# Designing a minibinder for an Actinomycetota endonuclease

The target is an endonuclease from Actinomycetota.

Target sequence: MIPSAGAPGHRHDDPVPPHQPDRSTRLEQALSRDGADCTWCRREFDRNTRPTTDHLVPKVKGGPSWLENELAACPRCNRARGHTSPVDWLAECERRGWSPDRPRVTALLRSLEAAIATHGGQRRARHYLSAQLRRLDRGTDNSRN

Starting binder sequence: NEALEREESKLRTVLLLYSILFEEVMAGPDGRDPRKAREARAHYEANRRVVERQLREVERRLQ

The predicted pose of the binder on its target:
């Protein structure tokens, strides 16, 4: 069976992924994965509004520098979010009248959960992530849209 | 074919962004290191090729 494990390779019979590519390469991969707009405010990127790397689990909260923990955001959103959690930032984006890509954020959080389960470690990020996912699941049950 | 036109525009924007990001890498310290520059170019070219193939497919469907 071929698992869908995100950017790293296959699971049982394949070598353990040795390392993540550099930051610039990961940002290119995030754009290919997600498209050319800011995850939060949905502004299209261009020469004047270039993409930046934003972390789902902030680095200060133990978030790894992995493609599974990264998305593209415009500089304004990256700066304004700071270390706010993904769930809280989604809510703040909606309060501002924006249409953040909630399905994308949810899928990325689940992909990160799978990556942490595969590679082990990341205790702080794992606990943070579990709490975020539980909050998102409760939100989807309420059908806010 | 509004959905295909939107996909074409999206893919063209991704290609533009790849070029912008690659230019920045090559202008910085990594671009001055022959090994890192070679790796960055290889990654950029591989990523570009995938998107260009997708774009050509979309363009054919719009004909």

Every structure and outcome here reflects how a computational model sees the interface, and none comes from an experiment.

## Side chains along the binder's two helices

Problem: What does V25S, in the binder's first helix, do to binding?

Solution: It is predicted to leave binding about the same, so the starting binder remains the parent sequence. Neither version settles into a reliable position on the target, which leaves no contacts to compare.

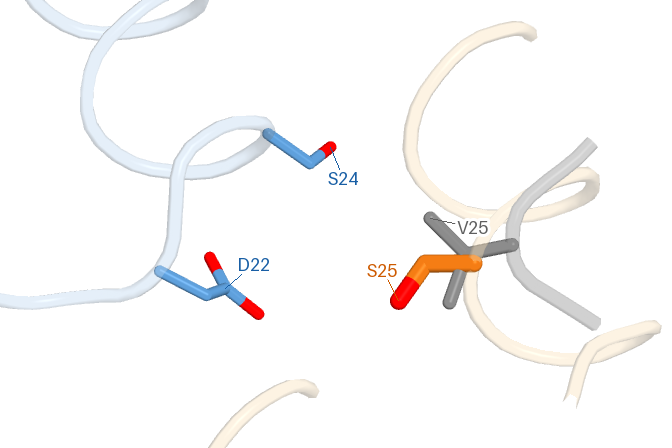
Binder change V25S near target D22 and S24, with the old side chain in gray, the new one in orange and target residues in blue. Dashes in these pictures mark polar contacts in a single prediction; some don't hold up in repeat predictions, and the text doesn't count them.

Problem: How does the binder fare with L17H, on the same helix?

Solution: This change is predicted to weaken binding. Histidine's polar ring may be a poor substitute for leucine, but the placement is too uncertain to show why.

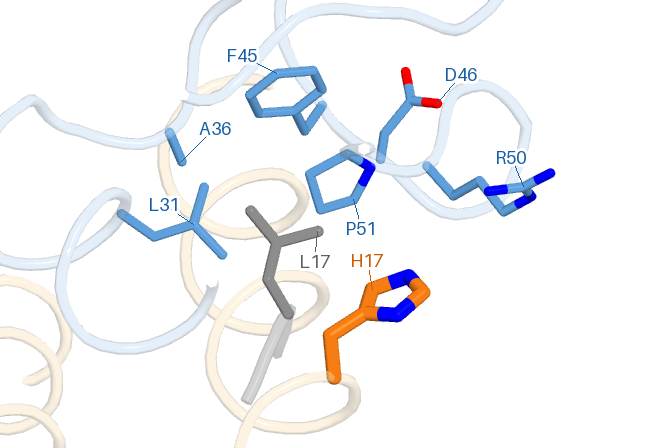
L17H with target L31, A36, F45 and D46.

Problem: What follows when I20E adds a negative charge to the first helix?

Solution: Binding is predicted to weaken. Losing a hydrophobic side chain could be the cost, though neither design has a dependable pose.

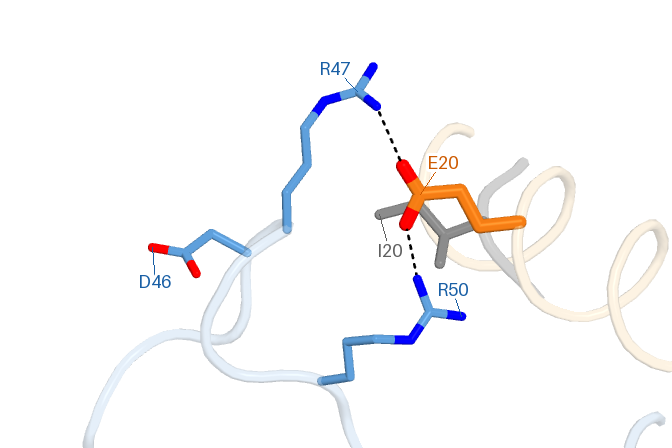
I20E beside target D46, R47 and R50.

Problem: K10W trades a flexible, charged side chain in the first helix for a large aromatic one. What happens?

Solution: The trade is predicted to weaken binding. With the binder's position unresolved, no contact accounts for it.

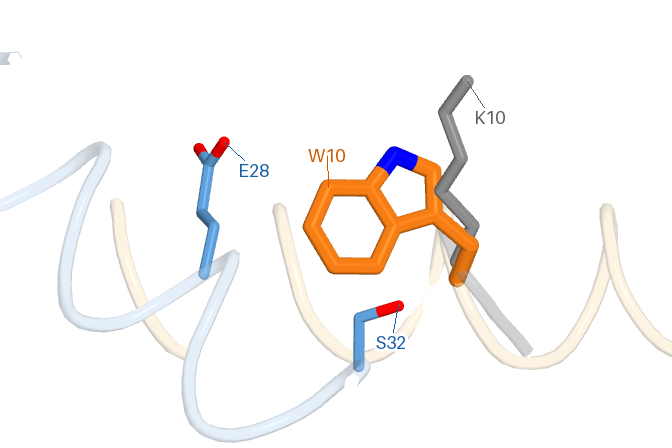
K10W near target E28 and S32, with the old binder laid onto the new pose.

Problem: What is the effect of L21K, also in the first helix?

Solution: Lysine is predicted to weaken binding. The position may prefer a nonpolar residue, an inference with no reliable structure behind it.

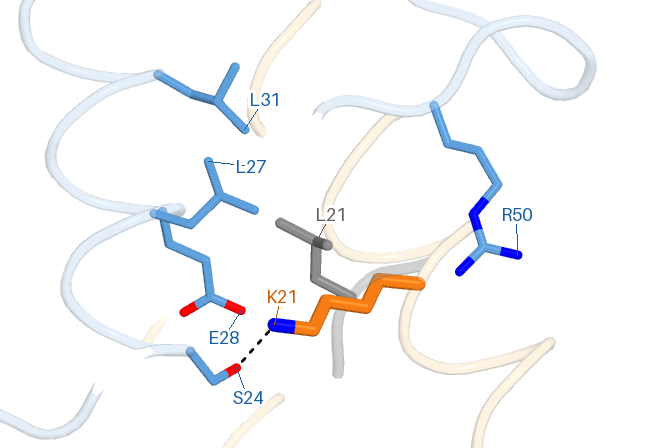
L21K among target S24, L27, E28 and L31.

Problem: On the binder's second helix, what does N47R do?

Solution: Predicted binding is essentially unchanged, and the change is not kept. The longer, positive side chain leaves the docking as uncertain as before.

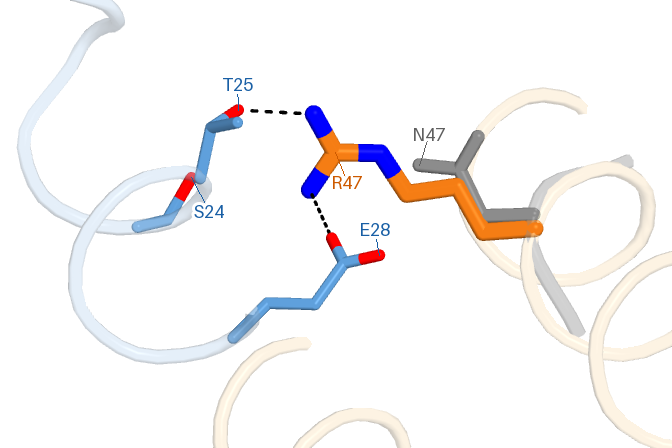
N47R near target S24, T25 and E28, with the old binder superimposed on the new pose.

Problem: What if E24Y replaces an acid in the first helix with an aromatic ring?

Solution: The replacement is predicted to weaken binding. The negative charge may be useful, although these uncertain poses cannot identify a partner for it.

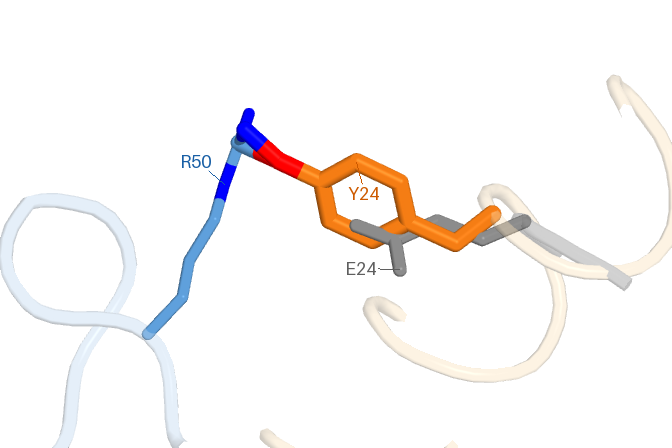
E24Y beside target R50.

Problem: How does Y44I, in the second helix, compare with the parent sequence?

Solution: It is predicted to weaken binding, and there are no trustworthy contacts to explain why. The starting binder is still the parent sequence.

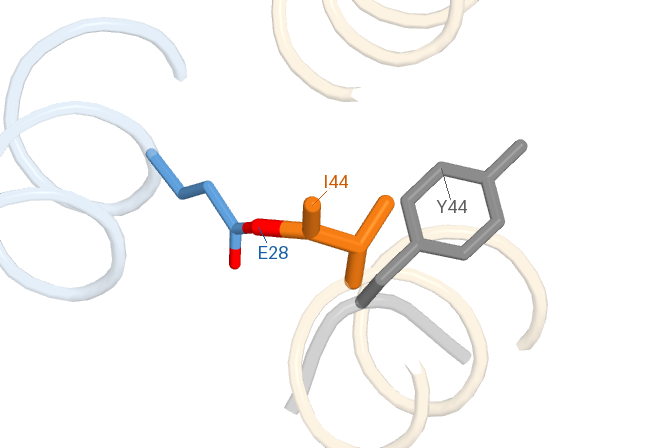
Y44I near target E28.

## The first helix opposite target E28, R47 and R50

Problem: What comes of Y18M, in the middle of the binder's first helix?

Solution: Methionine is predicted to strengthen binding greatly, and this design becomes the parent sequence. The binder now takes a well-defined position, with its M18 resting against E28 on a target helix. A slender, flexible side chain plausibly fits where the rigid tyrosine ring hinders docking.

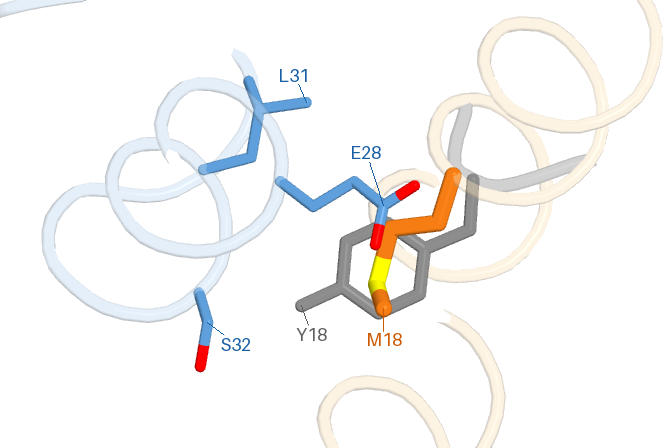
Y18M with target E28, L31 and S32.

Problem: With M18 in the binder, what does I20E do?

Solution: Here it is predicted to weaken binding sharply. Binder I20 lies against target loop residues R47 and R50, and glutamate forms salt bridges with both. Binder L21 also gains contact with target E28. However, binder L17 loses target D46, binder H43 loses its hydrogen bond to target T25, and binder N47 stops packing against target E28. Charge pairing apparently cannot make up for the lost packing and the disturbance elsewhere.

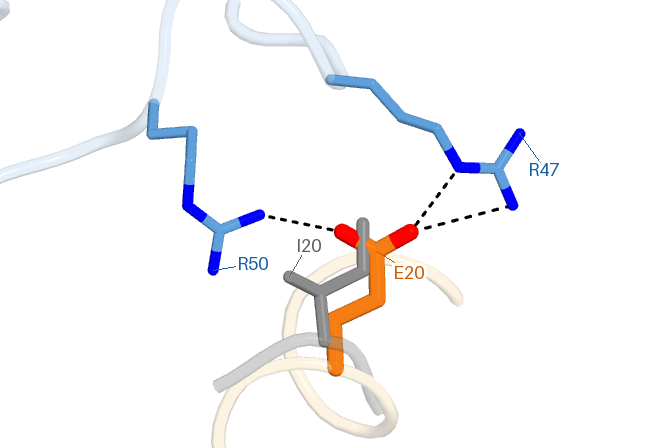
I20E with target R47 and R50.

Problem: How does the binder respond to E24F?

Solution: Binding is predicted to weaken greatly. Binder E24 forms a salt bridge with target R50, whereas phenylalanine finds no lasting partner. A new contact between binder L21 and target P51 does not compensate. Both aromatic replacements at this position do worse, suggesting that the charge matters.

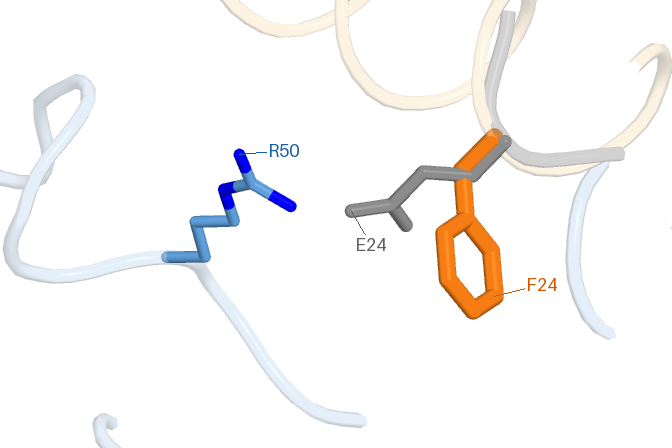
E24F next to target R50.

Problem: L16F enlarges a hydrophobic side chain on the first helix. What is the result?

Solution: A large weakening of binding is predicted. Leucine only grazes target R47, and phenylalanine presses against it. Meanwhile, binder H43 loses its hydrogen bond to target T25, and binder N47 loses its packing with target E28. The ring may shift the binder enough to loosen its second helix.

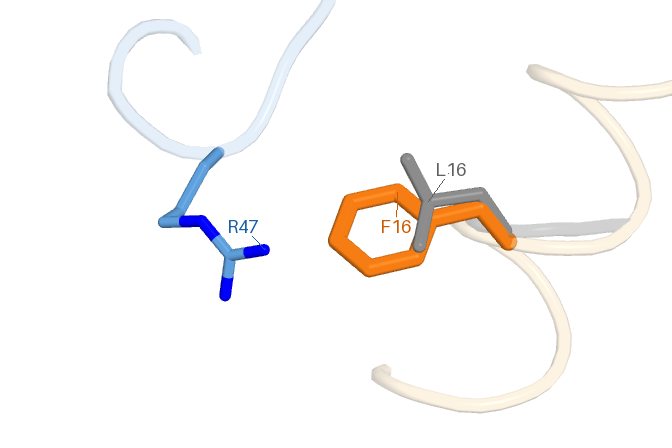
L16F beside target R47.

## The hydrophobic face and its edges

Problem: What does L21I, which alters a binder side chain's shape but not its size, do?

Solution: It is predicted to strengthen binding, and it joins Y18M in the parent sequence. Leucine contacts target L27, while isoleucine keeps that contact and also reaches target S24 and E28. Branching nearer the backbone seems to suit this stretch of target helix.

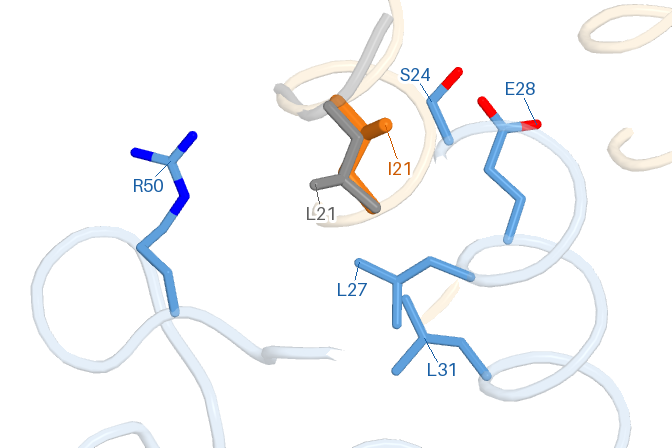
L21I among target S24, L27, E28 and L31.

Problem: What happens when the binder carries L17Y?

Solution: Tyrosine is predicted to weaken binding severely. Binder L17 nestles among target L31, A36, F45 and D46, and with tyrosine the binder no longer docks reliably. Together with L17H, this suggests a site poorly suited to polar rings.

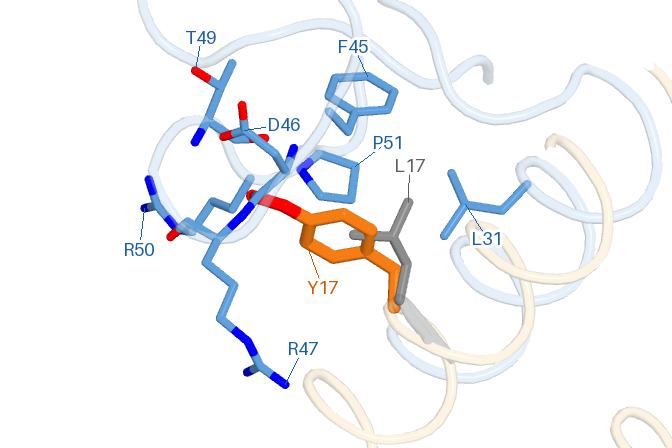
L17Y with target L31, F45, D46, R50 and P51.

Problem: How does the binder change I20L turn out?

Solution: Leucine is predicted to strengthen binding and enters the parent sequence. Both side chains lie against target R47 and R50, so the contacts alone do not explain the gain. Leucine's greater helix propensity may help, while it preserves the nonpolar surface that glutamate gives up.

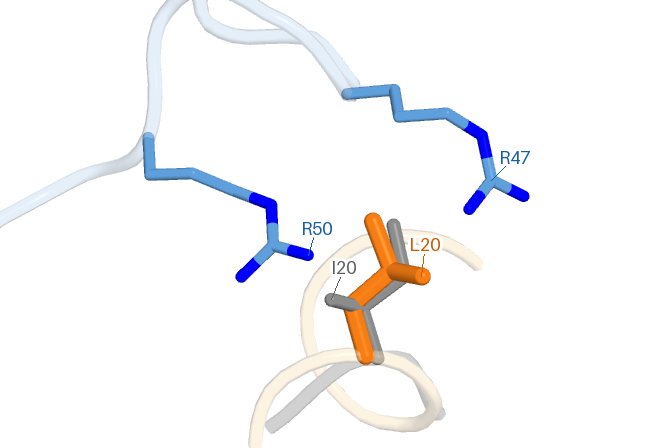
I20L alongside target R47 and R50.

Problem: V14L lengthens a first-helix side chain by one carbon. What follows?

Solution: The change is predicted to weaken binding substantially. Valine fits against target L31, G35 and A36, but leucine only brushes target E28, L31 and S32. Binder K10, L17 and H43 also lose their packing with target G35, D46 and T25, respectively. Leucine is probably too large to let the binder sit close to the target's small loop residues.

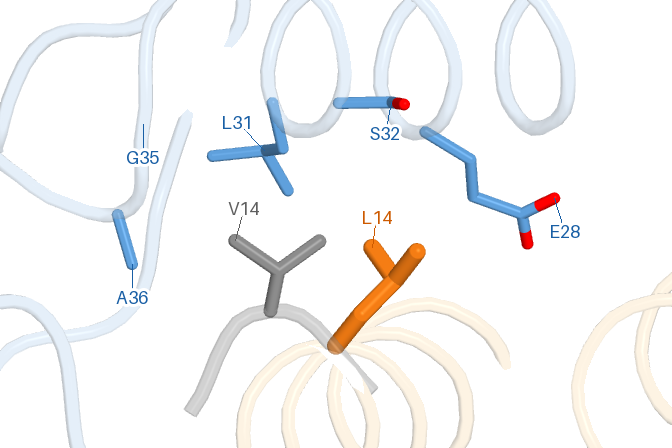
V14L with target E28, L31, S32, G35 and A36.

Problem: What does F22R do by placing a positive binder residue near target E28?

Solution: Arginine is predicted to weaken binding, so the parent sequence stands. Both side chains make only glancing contact with target E28, and no salt bridge appears. The contacts leave the loss unexplained, though phenylalanine might support the binder's own fold.

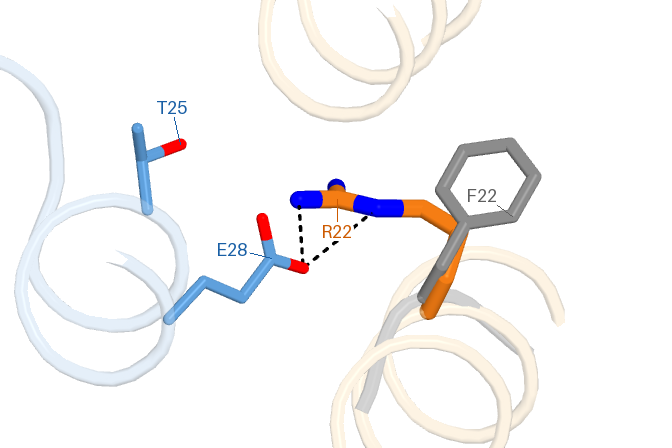
F22R near target T25 and E28.

## The interface as a whole

The best design combines Y18M, I20L and L21I. It has a confidently modelled interface and is predicted to bind far more strongly than the starting binder.

Best binder sequence: NEALEREESKLRTVLLLMSLIFEEVMAGPDGRDPRKAREARAHYEANRRVVERQLREVERRLQ

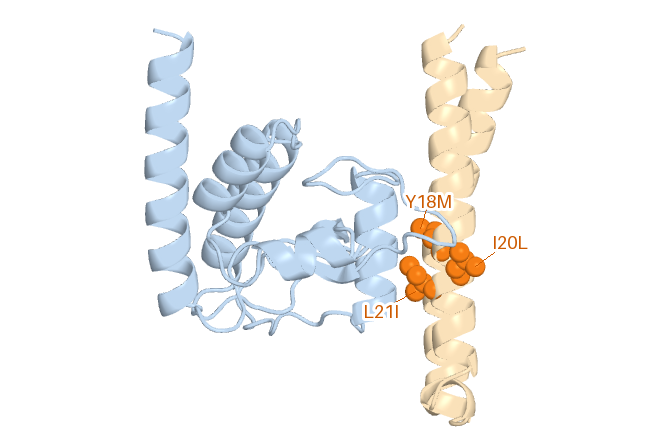
The whole complex, with the target in pale blue, the binder in pale orange and the side chains that differ from the start as orange spheres.

The predictions favor a first helix with closely fitting, nonaromatic hydrophobic side chains. Binder position 14 suits a small valine against target L31, G35 and A36, and position 17 suits leucine among target L31, A36, F45 and D46. Facing the target helix, methionine is favored at binder position 18 and isoleucine at 21. The target's loop arginines take two kinds of partner: binder L20 packs against R47 and R50, while binder E24 pairs its charge with R50.

Other modelled contacts surround these. Binder K10 and T13 meet target G35 and A36, respectively. On the binder's second helix, H43 rests on target T25, N47 hydrogen-bonds to target E28 and the backbone of target T25, and V51 meets target S32.

The predictions argue against extra bulk at binder positions 10, 14 and 16, polar rings at 17 and 18, glutamate at 20, positive charge at 21 or 22, aromatics at 24 and isoleucine at 44. They also favor judging a change across the whole interface, since a new salt bridge or closer local packing can come with lost contacts on the other helix.